A binder for this site must cover a largely helical patch where small alanines lie beside larger leucines and methionines, with polar and charged groups close by. Its side chains have to fit that uneven nonpolar surface without burying polar atoms unpaired. The target was a DUF721 domain-containing protein from Candidatus Terrybacteria, and the binder was an 84-residue minibinder. All structures and outcomes described here were predicted by computation, and none was measured.

The target sequence, possibly a single domain of the protein, was: MGFLHLKQIIERERDAHPALREVGKIDGLRQAWETRGIALIPAPLQAHARSTVRLEAFRRECVVLRTEDASTAALLMMVRRDLLEVFRGHCPELSVRDVVIRHS

The starting binder was: SNVDPEQLLKDIAEFDKELDEAVAEAKRLKGTPENNEILDDLKQSMKDVKKMAANPGITPEETQGKLLFLMGVAAFVIKKIFAQ

Folding the sequences together gives this model.
């Protein structure tokens, strides 16, 4: 059993188990946020944004980002279209339709 | 900590006035439902800073940190809105 066989087994189990499929989708989107999404934000603001933003869900083809900070919400809303392109580029198989920013 | 509470209150009041003026101008020149929602979030964050300043359980350093972050976000957001 080589590395390629283990990867195939993991993907097969993920496809057969709905809860595991959702975890795999969210992990890919979180990686996109942490690597490319945060880079859309001015460097002096990135540390605070990283600590106050959570990728909460992927529902109905929408990425849900949550923050309790109103200024962070304004920041995310300002770059929402660019974020959508980041998620679509990084996870094209998910057919991301929109990015929803929830504040509270 | 070197945050002077009296100077912090003056900085908050000064930025509150500047932000209010900038938001009003951005809504006048570049107002859209989407832009106005974003600008309203900036105004809400200003209210949150003022609430923090009035809360004895919150240190001046915490309040200043929030103010500085809001100032940075406001500069970025308003600049992008005017560039549309």
């Amino acid at each position: 059993m080589g590395f390629l066989h283990l990867k195939q087994i993991i993907e097969r189990e993920r496809d057969a188990h709905p809860a595991l499929r959702e975890v795999g989708k969210i992990d890919g989107l979180r990686q996109a946020w942490e690597t490319r999404g945060i880079a859309l934000i001015p460097a002096p603001l990135q540390a605070h944004a990283r600590s106050t933003v959570r990728l909460e869900a992927f529902r109905r083809e929408c990425v849900v980002l949550r923050t309790e900070d109103a200024s962070t919400a304004a920041l995310l809303m300002m770059v929402r279209r660019d974020l959508l392109e980041v998620f679509r580029g990084h996870c094209p198989e998910l057919s991301v339709r929109d990015v929803v920013i929830r504040h509270s | 900590s070197n945050v002077d509470p009296e100077q912090l209150l003056k900085d908050i009041a000064e930025f509150d006035k500047e932000l209010d003026e900038a938001v009003a101008e951005a809504k006048r020149l570049k107002g859209t439902p989407e832009n106005n929602e974003i600008l309203d979030d900036l105004k809400q964050s200003m209210k949150d800073v003022k609430k923090m300043a009035a809360n004895p359980g919150i240190t001046p350093e915490e309040t200043q940190g929030k103010l500085l972050f809001l100032m940075g976000v406001a500069a970025f957001v308003i600049k992008k809105i005017f560039a549309q």

The binder met the target through its second and third helices. Each mutant was made from, and compared with, the best design so far, called the template.

For binding to the target, D41L+F76L was predicted to be neutral. On helix 2, binder D41 had rested against target A74, and leucine extended that contact to A70, A73 and H103. On helix 3, binder F76 had covered target P42, L75, M78 and V79, whereas leucine reached only P42. A gain may have cancelled a loss, and neither substitution was kept.

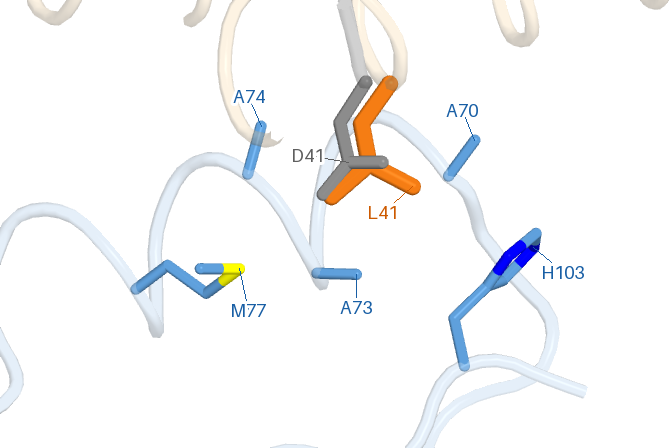
D41L is shown with the old side chain in gray, the new one in orange, and target A70, A73, A74, M77 and H103 in blue. These views use one predicted model apiece and draw its polar contacts as dashes; some don't hold up in repeat predictions, and the text doesn't count them.

Following S45L+D48L, the binder was expected to bind far less tightly. On helix 2, S45 had sat against target A70 and S71, while D48 only grazed A70. The mutant could not be placed reliably on the target. Leucine may have been too bulky for the serine's place, but neither substitution was tested alone.

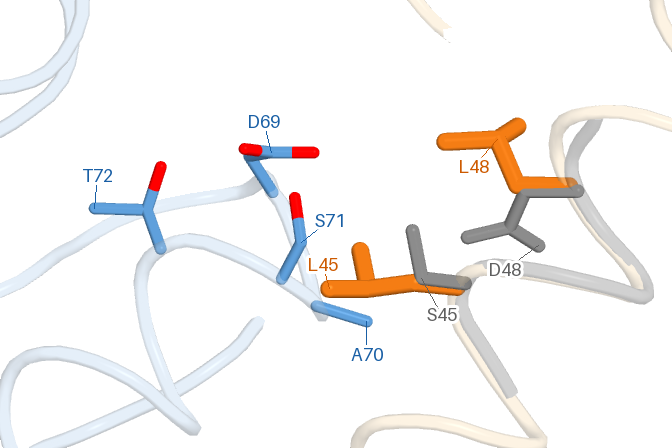
S45L+D48L is superimposed on the template's pose, beside target D69, A70, S71 and T72.

The binder with I81A fell far short of the template in predicted binding. Isoleucine, near the end of helix 3, had leaned on target M78, whereas alanine made no lasting contact. A methyl group was probably too short to help bury the methionine.

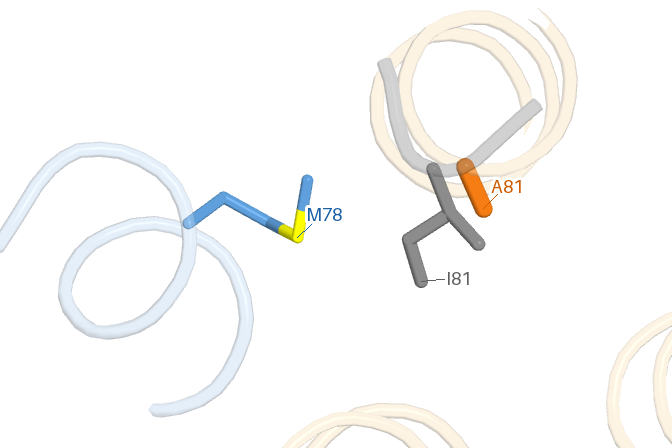
I81A is shown with target M78.

The mutant E37L+V77A was likely a looser binder than the template, as modelled. Binder E37 on helix 2 had brushed target M77, and leucine found no stable partner. On helix 3, alanine still touched target M78 as valine had, perhaps less snugly. The contacts did not establish which substitution was responsible.

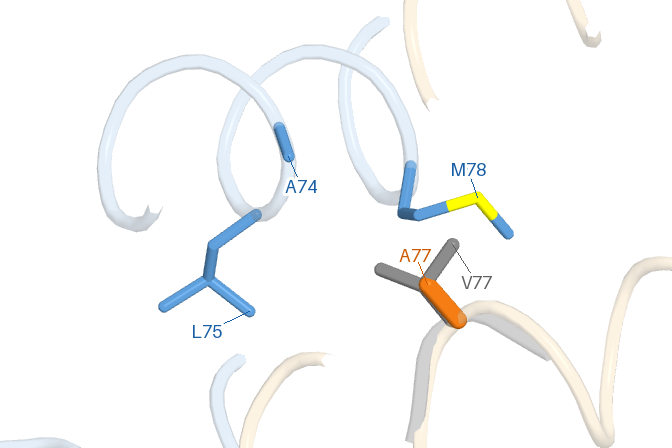
V77A is shown with target A74, L75 and M78.

With V73N, the binder appeared in the prediction to bind far less tightly. This helix 3 valine had nestled against target L45, S71 and L75. Asparagine lost L45 but hydrogen-bonded to target S71 and T72, while neighbouring binder F69 parted from target L45, S71 and T72. The new bonds apparently could not repay the disturbed packing and the cost of removing water from an amide.

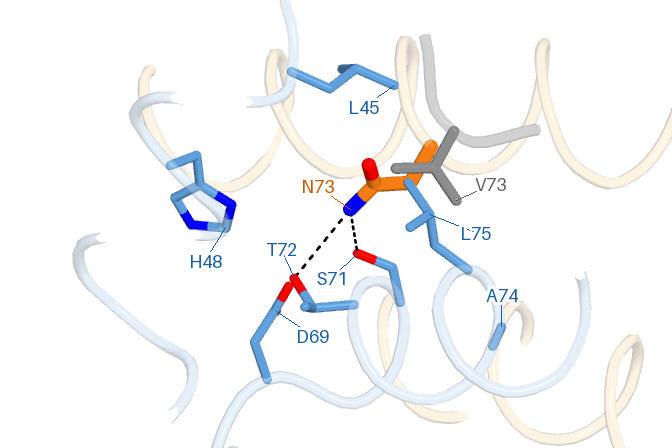
V73N is shown among target residues including L45, S71, T72 and L75.

The substitution I38L was computed to be strongly detrimental to binding. On helix 2, isoleucine had spanned target A74, M77 and M78. Leucine missed M78, as did binder I81, and binder L42 lost target A74. Since the two side chains are isomers, the position of the branch probably determined the fit.

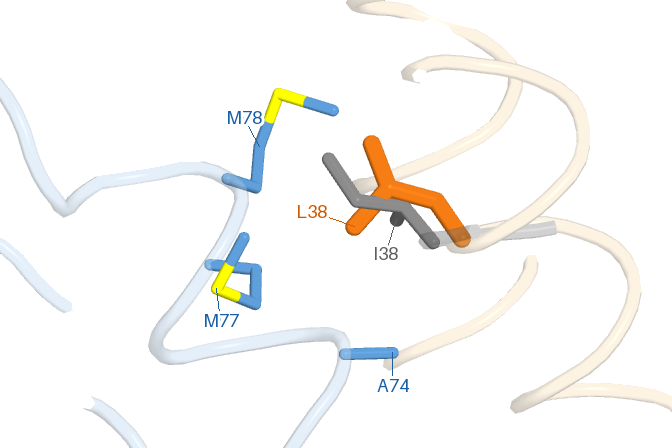
I38L is shown with target A74, M77 and M78.

After F69L, weaker binding was predicted. The phenylalanine on helix 3 had lain against target L45, H48, S71 and T72, of which leucine retained only H48. A broad, flat ring seemed better suited to this stretch.

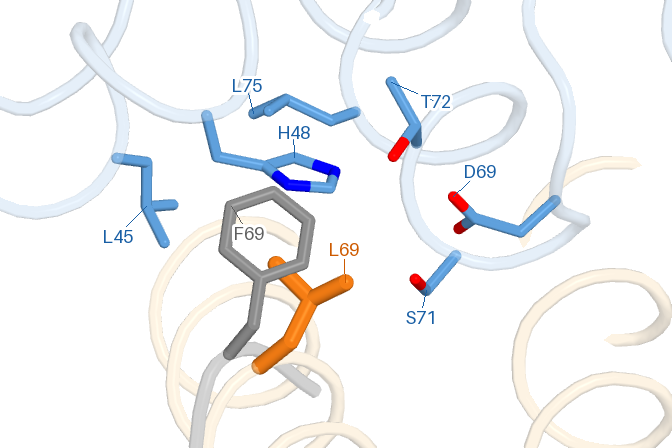
F69L is shown near target L45, H48, S71 and T72.

The binder with F69S greatly underperformed the template in the prediction. Serine only skimmed target L45 and H48, giving up nearly all of the ring's packing. This again suggested that the position needed a large contact surface.

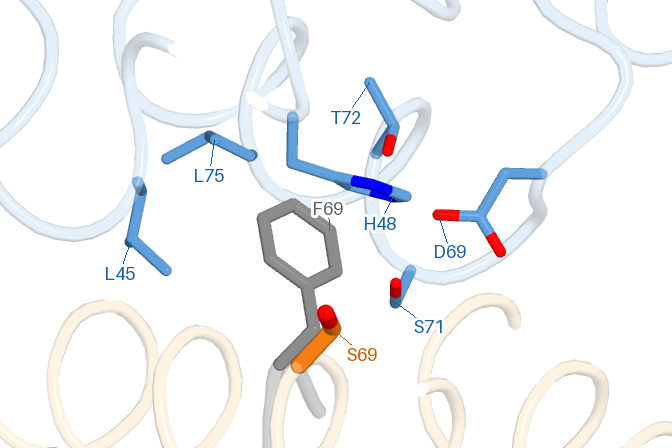
F69S is shown near target L45, H48, S71 and T72.

For K66A+I81V, the computed outcome was a binder likely looser than the template. Alanine removed the salt bridge from binder K66, on helix 3, to target D69, and valine scarcely reached target M78, which I81 had contacted. Either loss could have contributed, and the second was consistent with I81A.

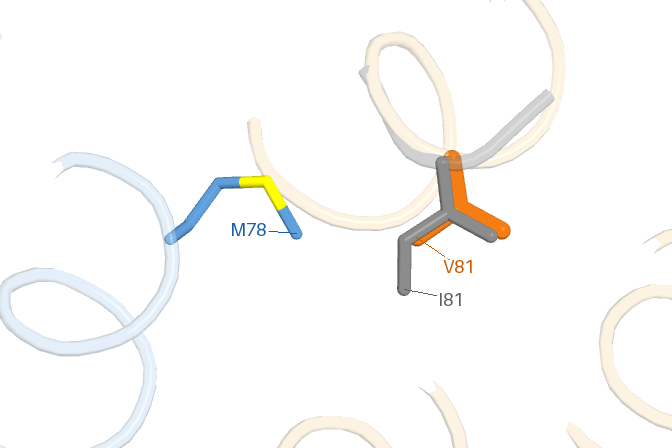
I81V is shown with target M78.

With K66Q+F69Y, the modelled binder appeared to bind more tightly, and it became the template. Glutamine exchanged the salt bridge for hydrogen bonds to target H48 and D69. Tyrosine preserved ring packing against target L45, H48 and S71 and hydrogen-bonded to T72. Elsewhere, binder S45 gained a hydrogen bond to target S71, and binder V73 lost target L45. Adding polar partners while retaining the ring plausibly helped, although the credit belonged to the pair.

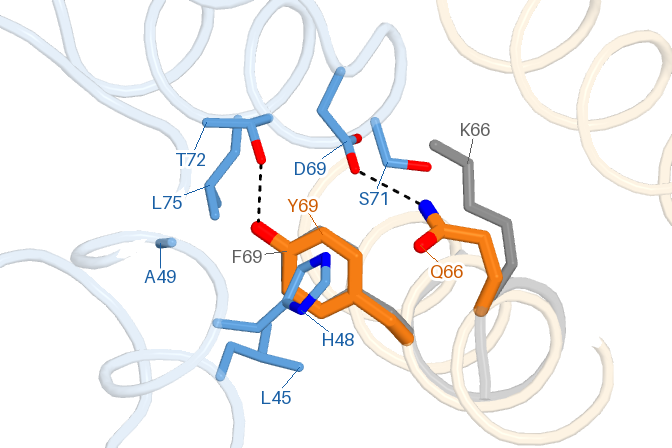
K66Q+F69Y is shown near target L45, H48, D69, S71 and T72.

Following L42Y+Q66L, much weaker binding was expected. Binder L42 on helix 2 had touched target A74, and Q66 had bonded to target H48 and D69. No dependable arrangement emerged for the mutant. A leucine side chain cannot make those hydrogen bonds, and tyrosine may have crowded the interface, but both explanations remained conjecture.

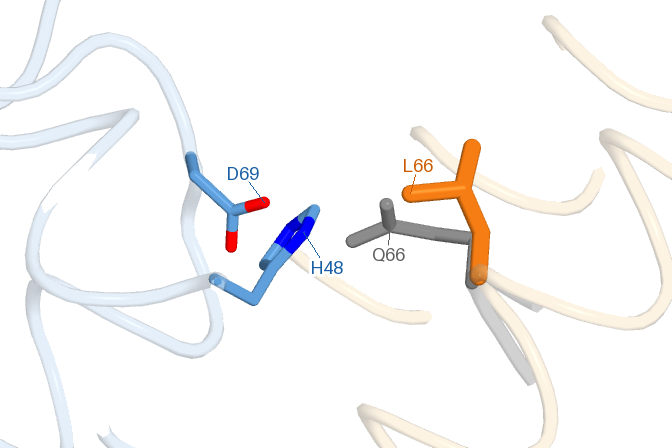
Q66L is superimposed on the template's pose, beside target H48 and D69.

The binder with D48Y+Y69N trailed the template by a wide predicted margin. Tyrosine at binder position 48 lost the aspartate's faint contact with target A70. Asparagine at 69 touched target H48 and hydrogen-bonded to S71, but surrendered L45 and T72. The hydrogen bonds from binder S45 to target S71 and from binder Q66 to target H48 also disappeared. Removal of the ring was the likelier cause, given F69L and F69S.

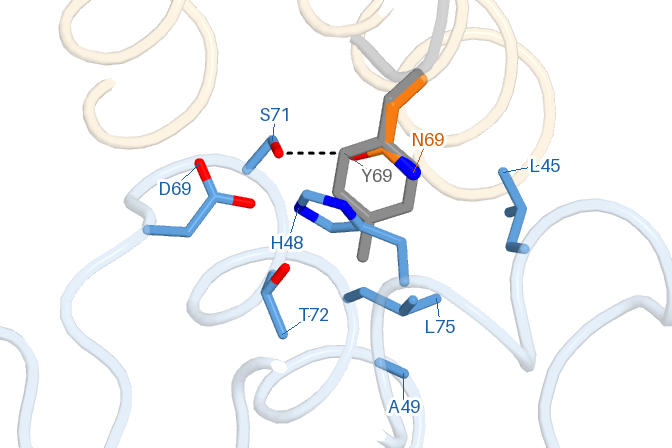
Y69N is shown near target L45, H48, S71 and T72.

The mutant L42Y+V73T was modelled as likely far looser than the template. Tyrosine kept the leucine's contact with target A74 and added S71, while threonine touched target L45 instead of the valine's S71 and L75. As with V73N, polarity at binder position 73 may have been costly, although L42Y had also featured in another much poorer mutant.

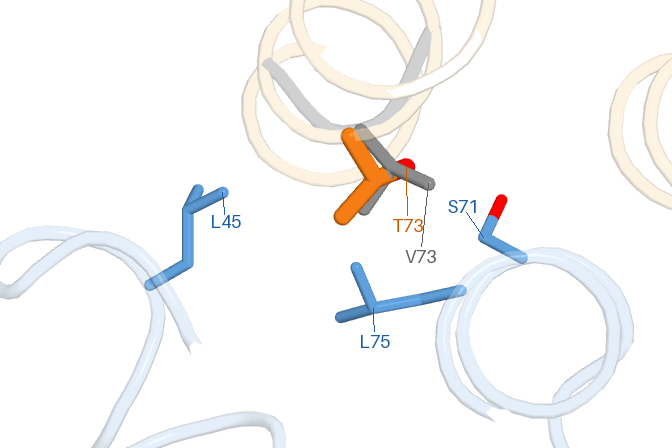
V73T is shown with target L45, S71 and L75.

With K10E+E62R, the binder appeared by computation to bind about as tightly, and the template was unchanged. Neither position, on helices 1 and 3 respectively, engaged the target consistently before or after, which probably explained the tolerance of both charge reversals.

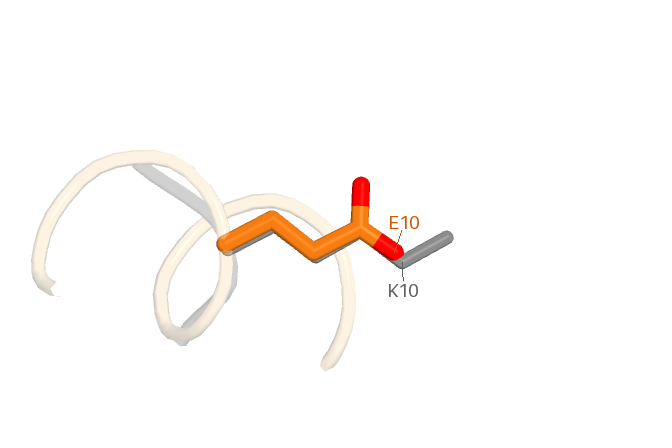
K10E is shown with no target residue near enough to draw.

For binding, E34W was predicted to be neutral, and it was not retained. The helix 2 glutamate had only brushed target M77 and R80. Tryptophan lay against both and hydrogen-bonded to the M77 backbone, while binder E37 also settled against M77. The added contacts did not explain the unchanged outcome.

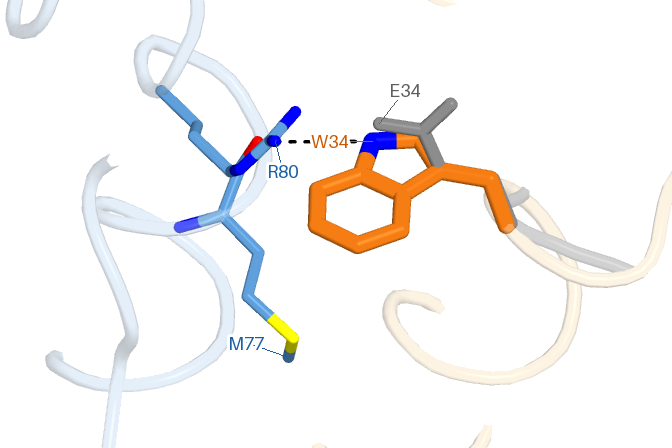
E34W is shown with target M77 and R80.

On its own, D41L was predicted to be beneficial, and it was carried into the template. Where aspartate had touched only target A74, leucine covered A73, A74 and H103. Hydrocarbon presumably suited these alanines better than a carboxylate did. The result suggested that F76L had masked a gain in the first mutant, although the template had since changed.

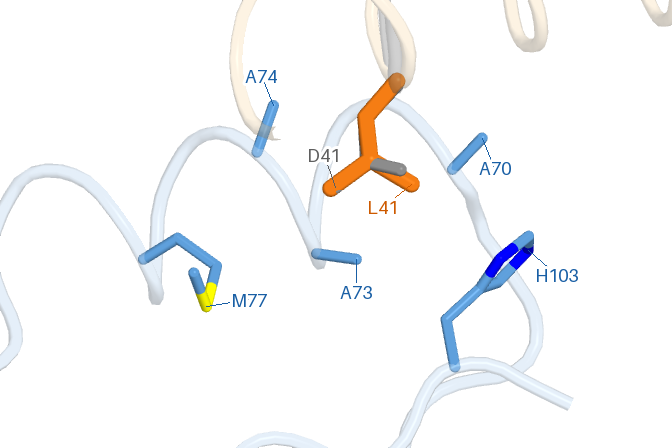
D41L is shown with target A70, A73, A74, M77 and H103.

Following E34Q+E37D, the binder was expected to bind about as tightly as the template, which stayed in place. In this template, binder E34 formed salt bridges with target R80 and R81, and binder E37 rested on target M77. Neither replacement held a contact, implying that these interactions contributed little, perhaps because water competed for the charged groups.

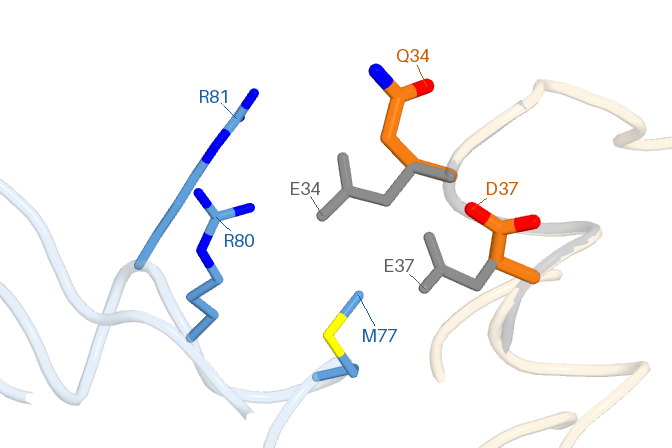
E34Q+E37D is shown with target M77, R80 and R81.

The binder with V77W underperformed the template in predicted binding. Tryptophan met target M78 as valine had, and binder F76 gained contact with M78, but binder I38 lost target A74 and binder I81 lost M78. The large indole may have displaced its neighbours.

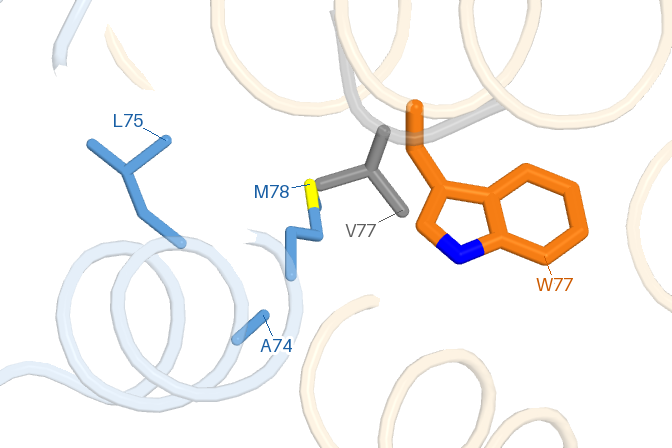
V77W is shown with target A74, L75 and M78.

The best design overall therefore carried D41L+K66Q+F69Y. It was predicted to be far better than the starting binder, and its interface was modelled with confidence.

Its sequence was: SNVDPEQLLKDIAEFDKELDEAVAEAKRLKGTPENNEILDLLKQSMKDVKKMAANPGITPEETQGQLLYLMGVAAFVIKKIFAQ

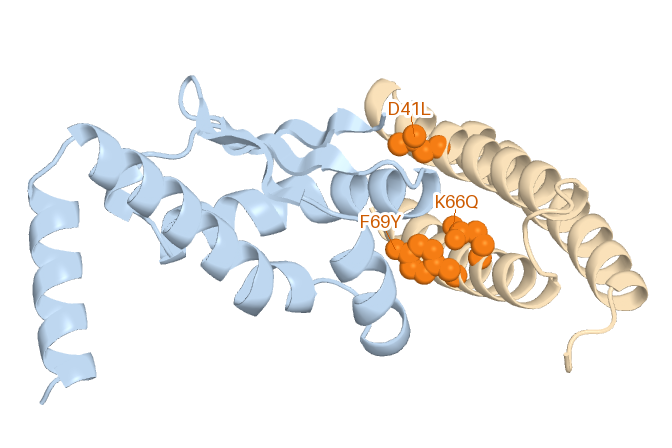
The final complex is shown with the target in pale blue, the binder in pale orange, and side chains that differ from the start as orange spheres.

The predictions favored closely fitted nonpolar side chains on two binder helices. Binder I38, V77 and I81 gathered around target M78, binder L41 and L42 covered target A74, and binder V73 and F76 lay against target L75. Beside this core, they favored an aromatic ring at binder position 69, best as tyrosine paired with glutamine at 66, offering hydrogen bonds to target H48, D69 and T72. The small binder S45 remained against target A70 and S71.

The changes to avoid were loss of the ring at binder position 69, polarity at 73, shortening at 81, altered branching at 38 and bulk at 77. Paired substitutions cast less certain doubt on larger residues at 42 and 45 and smaller ones at 76 and 77. Binder positions 10, 34 and 62 tolerated change without predicted gain.